# Editing a nanobody against a GST N-terminal domain-containing protein

The target was a protein from Pseudomonadota that contains a glutathione S-transferase (GST) N-terminal domain. The sequence used may represent only one domain of it.

Target sequence: MKLIGMLDSPYVRRVAISLKSLGLPFEHHSLSVFSTFEQFKAINPVVKAPTLVCEGGEVLMDSSLIIDYLETLAGPQRSLMPTALPQRLRELRLVGLALAACEKSVQIVYERNLRPAEKQHGPWLERVGGQLQAAYGELEQELQKQPLPRMAPWARPASAWRWPGVSAR

The binder was a 117-residue nanobody, with three variable loops (CDR1, CDR2 and CDR3) on a conserved framework.

Starting design: QVQLQESGGGLVQAGGSLRLSCKASGITSKFEIFTWYRQAPGKERELVALIFRDGFGKTVDSVKGRFTISRDNVQNTVYLEMNNLKPEDTAVYYCNAYDEGINRIYWGQGTQVTVSS

Predicted complex (target, then binder):
């Protein structure tokens, strides 16, 4: 299997960690959806990282859908997901909050670092900043109720990751 | 400072074969991807094949089964083996290299391939 995408993406990183933790052999290829766009497009016309090229040549995308496939491929004995519904529900909630925080951090970094200051949309930055703070707040409340169990390794990098220049509380 | 030099182009009859080469020189220690592009007269440049540092290669559907890409990492050279050539393969073929370490793309100057019917 081949994992396509840059590891500076938390979404690519979470797939890489899942592959390693499940003991699935793979090769990593660091293609950018920007600077190597045409090369990425030749592999996946949708040009979305992460991309997984499966052993039969099938192409999967979206980090959560890729991890669902990897869990199935490894089988239930090697699964990193809890089987008990309350535990599984909590992990899915934590992953959702972490992925939302990643998304909002990227939006803030893009707006502040890639746009001229006079073209930045202040009310939009305040909205996105509020969403980011809410996601971190919800994560912190869940961790105060119950410390992290040994969460699936593929979930942890997204929950702990942040873009440079964006503070997490 | 990095230079890419294509060679191996020329005139060939339909059904014939050519082998293109692209030699990278300069500071070339880790090109992640080599790519072959082609540009026919009056058309846009199009990707034909690519190959990763580890030897994994891919060709576009229009040349699948006829073109093979390979690379020699010691000589920093990539090859495009072109078989069963058709008149529509007539184009200038360009080599492209990606250095992931510095996030930089380099282009060759191209080599002409002409396939007569």
């Amino acid at each position: 299997m081949k994992l396509i995408g840059m590891l500076d993406s938390p979404y690519v990183r979470r797939v890489a960690i899942s592959l390693k933790s499940l003991g699935l052999p793979f090769e990593h290829h660091s293609l950018s959806v920007f600077s190597t766009f045409e090369q990425f497009k030749a592999i996946n016309p949708v040009v979305k990282a992460p991309t997984l090229v499966c052993e039969g040549g099938e192409v999967l995308m979206d980090s959560s859908l890729i991890i669902d496939y990897l869990e199935t491929l490894a089988g239930p004995q090697r699964s990193l997901m809890p089987t008990a519904l309350p535990q599984r529900l909590r992990e899915l909630r934590l992953v959702g909050l972490a992925l939302a925080a990643c998304e909002k951090s990227v939006q803030i970094v893009y707006e502040r670092n890639l746009r001229p200051a006079e073209k930045q949309h202040g009310p939009w930055l305040e909205r996105v900043g509020g969403q980011l703070q809410a996601a971190y707040g919800e994560l912190e409340q869940e961790l105060q109720k119950q410390p992290l169990p040994r969460m699936a390794p593929w979930a942890r990098p997204a929950s702990a990751w942040r873009w440079p220049g964006v503070s997490a509380r | 400072q990095v230079q890419l030099q294509e060679s191996g182009g020329g005139l060939v009859q339909a059904g014939g074969s050519l082998r293109l080469s692209c030699k990278a020189s300069g500071i070339t220690s880790k090109f992640e991807i080599f790519t072959w592009y082609r540009q026919a007269p009056g058309k846009e440049r199009e990707l034909v094949a690519l190959i990763f540092r580890d030897g994994f290669g891919k060709t576009v559907d229009s040349v699948k089964g006829r073109f093979t890409i390979s690379r020699d990492n010691v000589q920093n050279t990539v090859y495009l083996e072109m078989n069963n050539l058709k008149p529509e393969d007539t184009a200038v073929y360009y080599c492209n290299a990606y250095d992931e370490g510095i996030n930089r793309i380099y282009w060759g100057q191209g080599t002409q391939v002409t396939v007569s019917s």

The target site comprised strand residues K2, M6, E27 and H29, loop residues S30, L31, S32, S35 and T36, and helix residues E38, Q39, A42 and I43. Numbering runs sequentially along each chain and follows no antibody scheme.

All structures and outcomes here were computed, with no binding experiment behind them. Each variant was made from, and compared with, the best design so far, called the baseline. The first baseline was the starting design, which could not be placed reliably on the target.

## L50H

Binder L50, in CDR2, had no established contacts. Exchanging it for histidine was predicted to be deleterious. The variant's placement was also uncertain, so the cost could not be traced to an interaction of the polar ring.

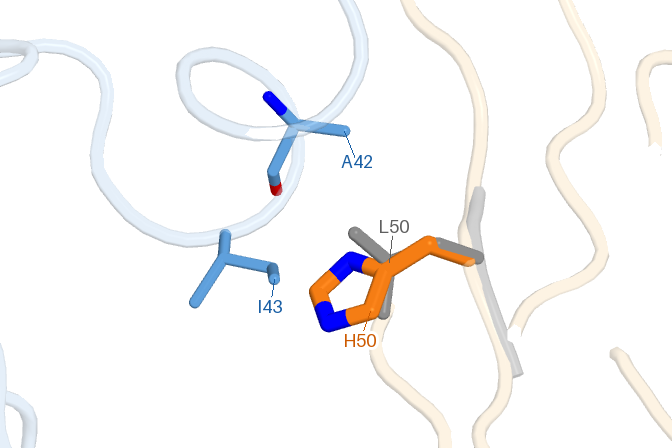
L50H near target A42 and I43, with the old binder overlaid on the new pose, the old side chain gray, the new one orange and target residues blue. Each close-up shows one of several predicted models, with close polar atoms joined by dashes; the description keeps to bonds found in a majority of the models.

## D54E

This edit lengthened an acidic CDR2 side chain whose partners were unknown. It was computed to be unfavorable. Keeping the charge was evidently not enough, though no dependable pose showed why.

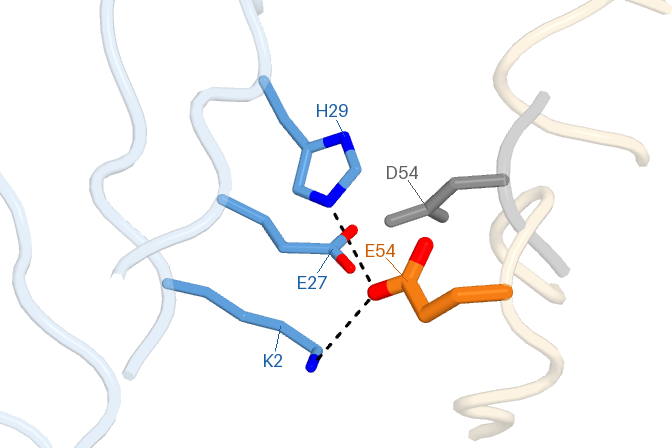
D54E with target K2, E27 and H29.

## L50A

Binder L50, still without known partners, was trimmed to alanine. The prediction was again deleterious. The complex remained ill-defined, but lost hydrophobic surface was one possible cause.

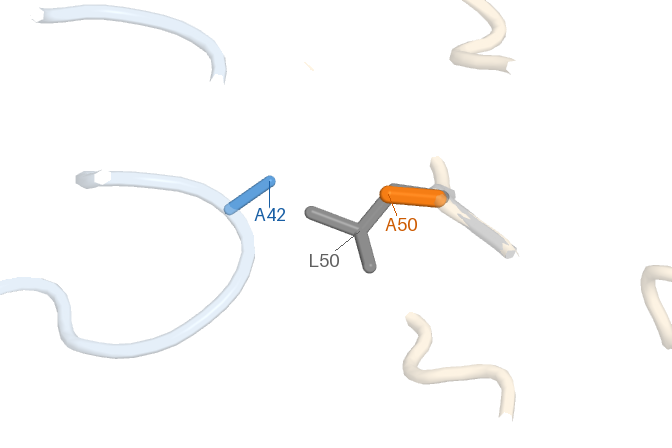
L50A near target A42, with the old binder overlaid on the new pose.

## F52S

Serine replaced binder F52, a CDR2 aromatic with no assignable contacts. The swap was computed to be unfavorable. It removed a large nonpolar ring, but the model was too uncertain to show what that ring had offered.

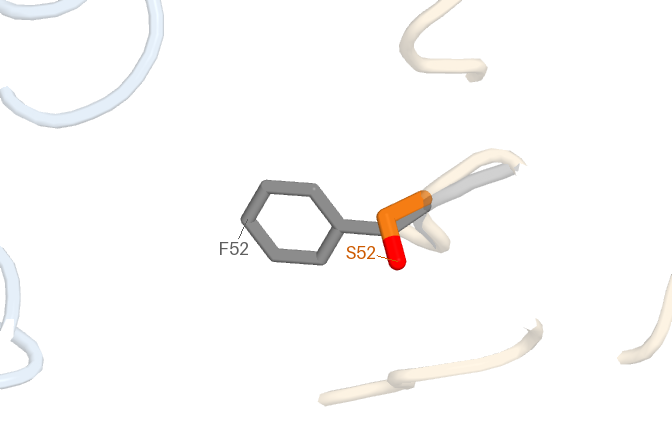
F52S, with the old binder overlaid on the new pose and no target residue close enough to draw.

## F56I

Binder F56, another CDR2 ring without defined neighbors, became isoleucine. This was predicted to be deleterious. No trustworthy contacts emerged, although the result suggested that hydrophobicity alone did not suffice here.

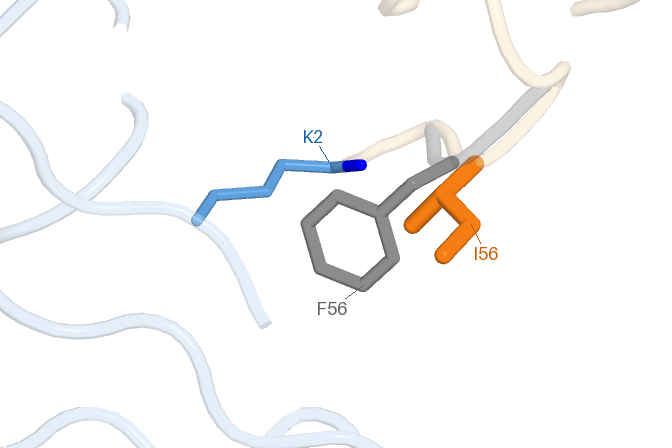
F56I near target K2, with the old binder overlaid on the new pose.

## L50D

Aspartate put a negative charge in place of binder L50, whose surroundings were unresolved. The outcome was computed to be unfavorable. Burying a charge is generally costly, but whether that happened here could not be established.

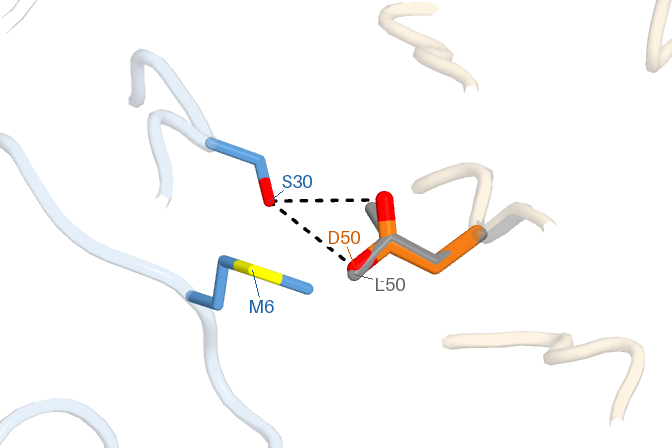
L50D near target M6 and S30, with the old binder overlaid on the new pose.

## F52W on the starting design

Binder F52, with no known contacts, was enlarged to tryptophan. The larger ring was predicted to be deleterious in this background. The binding mode stayed unsettled and offered no explanation.

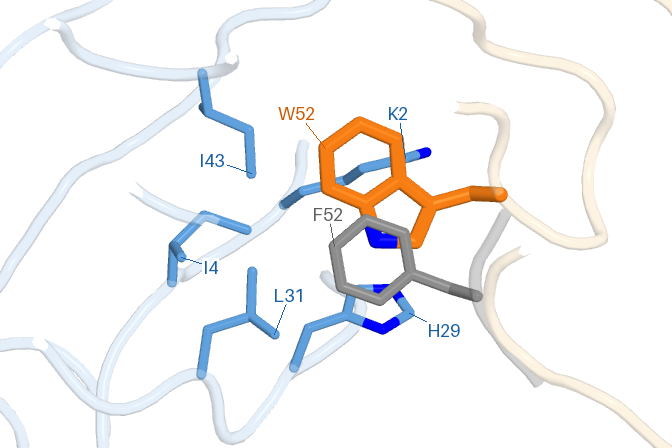
F52W with target K2, I4, H29, L31 and I43.

## F52Y

Tyrosine added a hydroxyl to the same unplaced ring of binder F52. Even this modest edit was computed to be unfavorable, for reasons the uncertain model could not reveal.

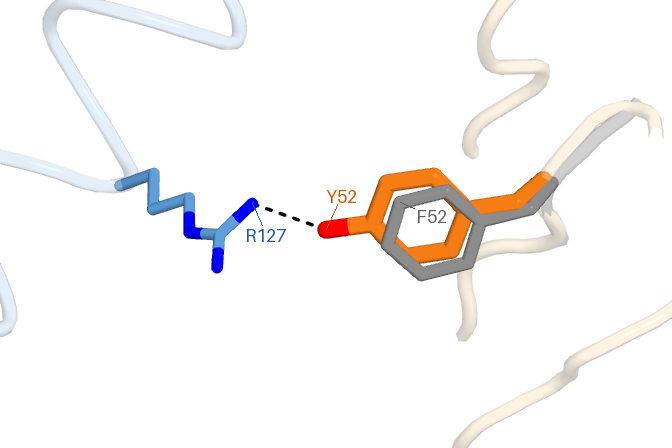
F52Y near target R127, with the old binder overlaid on the new pose.

## F56P

Proline was substituted for binder F56, whose partners remained undetermined. A deleterious effect was predicted, again without a credible pose. As with isoleucine, losing the aromatic ring may have mattered, and proline also restricts the backbone.

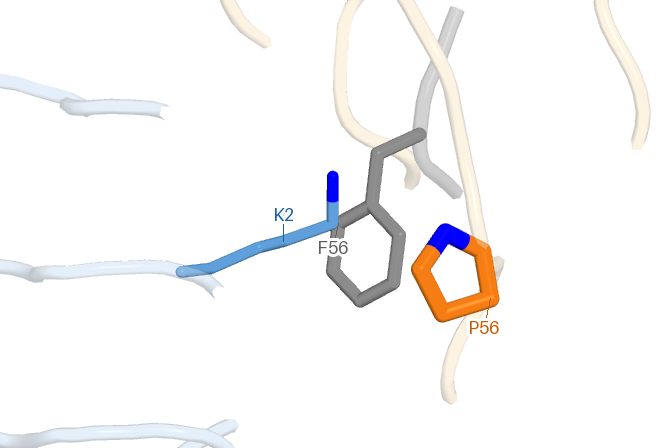
F56P with target K2.

## G57I

Binder G57, in CDR2, had no identifiable contacts and was given a branched isoleucine side chain. The edit was predicted to be neutral. The nanobody still lacked a reliable position, and glycine was retained.

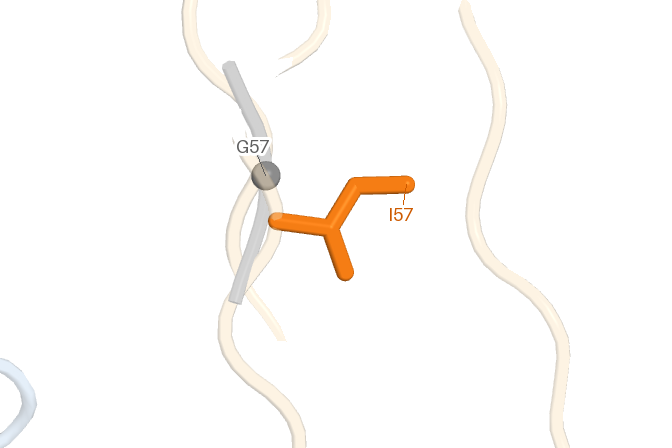
G57I, with no target residue close enough to draw.

## F52Q

Polar glutamine took the place of binder F52, still without assigned neighbors. It was computed to be unfavorable, and the pose remained doubtful. No replacement at this position had matched phenylalanine in the starting design.

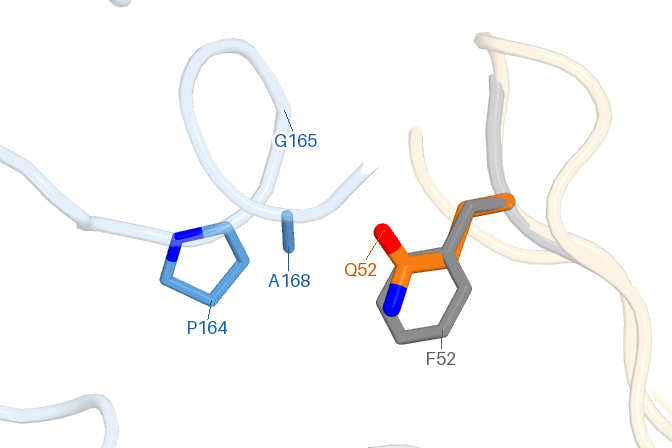
F52Q near target P164, G165 and A168, with the old binder overlaid on the new pose.

## I33V

Binder I33, in CDR1, had no established contacts and was shortened by one carbon to valine. This was predicted to be strongly beneficial, and the variant became the baseline.

The nanobody now had a well-defined pose, yet V33 only grazed target L31. So slight a contact did not explain the gain. The smaller side chain may instead have helped neighboring binder residues settle against the target.

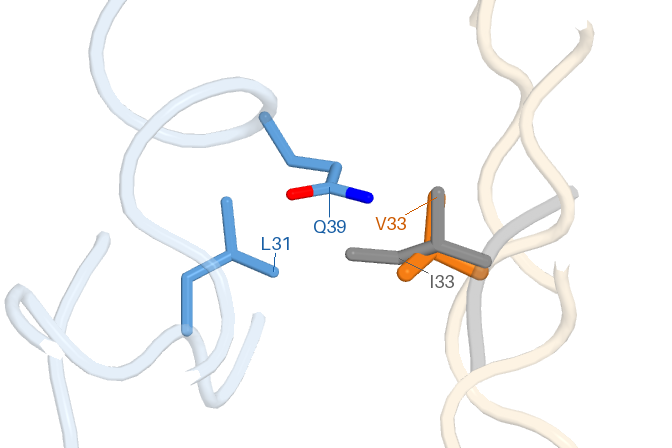
I33V with target L31 and Q39.

## F52W on the I33V baseline

Binder F52 now rested against target H29, L31 and I43. Replacing it with tryptophan was predicted to be neutral this time, so phenylalanine stayed.

W52 kept those partners and hydrogen-bonded to the backbone of target S30. Binder F56, Y98 and E100 gained contacts with target H29, S35 and M6, respectively. However, hydrogen bonds from binder E32 to target H29 and from binder Y37 to target Q39 disappeared, and F56 left target I43. Gains and losses plausibly cancelled. The earlier F52W result showed that an edit's predicted effect can depend on its background.

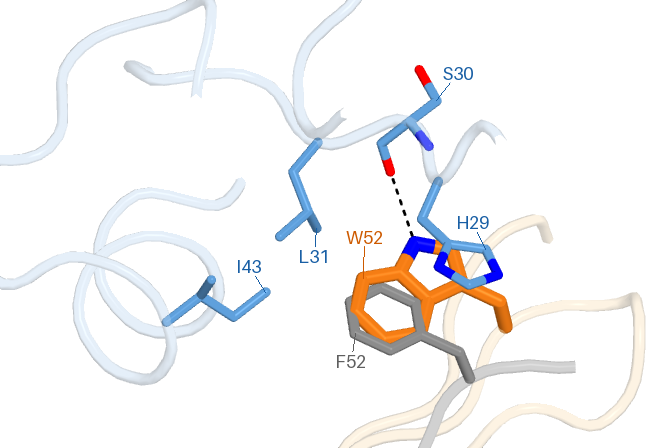
F52W with target H29, S30, L31 and I43.

## Y98R

Binder Y98, in CDR3, lay against target T36. Arginine in its place was computed to be unfavorable, and the baseline was unchanged.

R98 still reached T36, but binder E100 lost contact with target S30. A flexible, charged side chain probably suited this uncharged stretch of loop less well than a flat ring did.

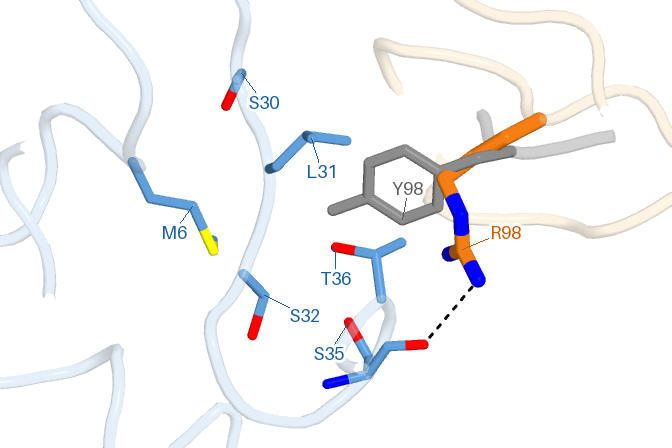
Y98R with target M6, S30, L31, S32, S35 and T36.

## Y98W

The same tyrosine, touching target T36, was exchanged for tryptophan. The edit was predicted to be beneficial and was carried forward, giving the baseline I33V+Y98W.

W98 spread across target M6, L31, S32 and S35 as well as T36. Binder F56 shifted from target I43 to H29, and binder E100 reached target M6. Binder E32 and D54 both lost hydrogen bonds to target H29. The broad indole ring likely outweighed these losses by covering nonpolar M6 and L31 along with the small loop residues beside them.

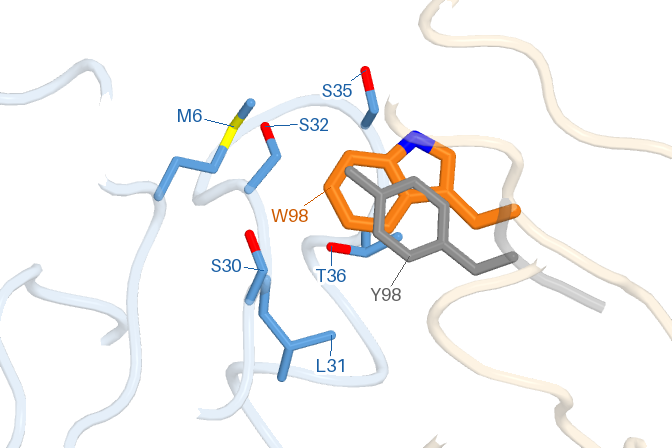
Y98W with target M6, S30, L31, S32, S35 and T36.

## L50F

In this baseline, binder L50 leaned on target Q39. Phenylalanine was computed to be favorable and joined the earlier edits in a new baseline.

F50 kept Q39 and extended along the target helix to A42 and I43. Binder D54 regained its hydrogen bond to target H29, and binder W98 added target S30. Binder V33, L47 and F52 gave up contacts with target L31, E38 and I43, respectively.

A large nonpolar ring seemed to suit this partly hydrophobic helix face. That reading also fitted the smaller or more polar alanine, aspartate and histidine, although those were tried before a reliable pose existed.

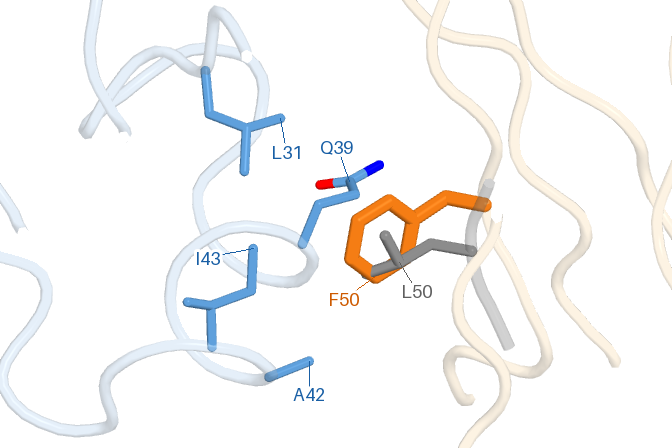
L50F with target L31, Q39, A42 and I43.

## E32N

Binder E32, in CDR1, sat against target S30. Its replacement with shorter, uncharged asparagine was predicted to be neutral and was not kept.

N32 only brushed S30, binder W98 lost its contact with that residue, and binder L47 regained target E38. The negative charge therefore appeared dispensable.

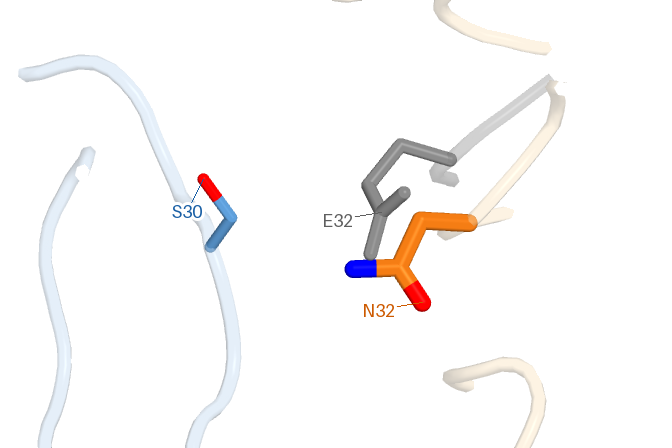
E32N with target S30.

## The best design

The best design overall was I33V+L50F+Y98W. Its predicted binding was far better than that of the starting design, and its interface was modelled with confidence.

Final design: QVQLQESGGGLVQAGGSLRLSCKASGITSKFEVFTWYRQAPGKERELVAFIFRDGFGKTVDSVKGRFTISRDNVQNTVYLEMNNLKPEDTAVYYCNAWDEGINRIYWGQGTQVTVSS

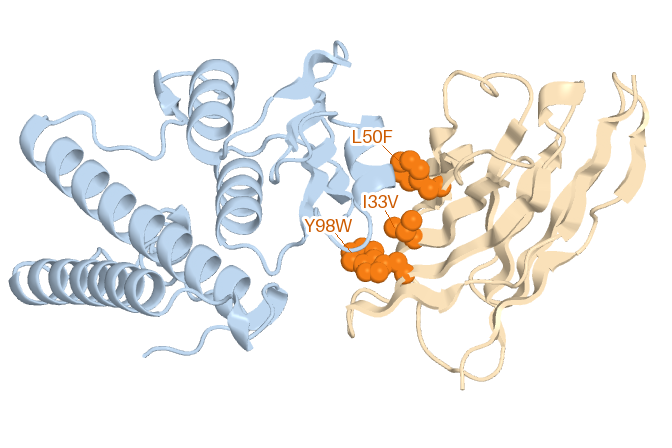
The whole final complex, with the target pale blue, the binder pale orange and the side chains that differ from the start shown as orange spheres.

## What this target wants from a binder

The predictions favored aromatic side chains over the target's exposed nonpolar patches. Binder W98 covered target M6 and the loop residues S30, L31, S32, S35 and T36, while binder F50 covered helix residues Q39, A42 and I43. Between them, binder F52 met target H29 and L31, and binder F56 met target K2 and H29. Valine was strongly preferred to isoleucine at binder position 33, probably for an indirect reason.

Polar side chains completed the modelled interface. Binder T35 and Y37 hydrogen-bonded to target Q39, and binder D54, E100 and N103 to target H29, S30 and S35, respectively. Of these, only D54 was edited. It lay near the like-charged target E27, and lengthening it was unfavorable in the starting design.

The predictions argued against arginine at binder position 98. With less certainty, because the poses were unreliable, they also disfavored small or polar residues at 50 and 52 and removal of the ring at 56. Extra bulk was favored where it covered more of the target, as at 50 and 98, but brought no net gain at 52.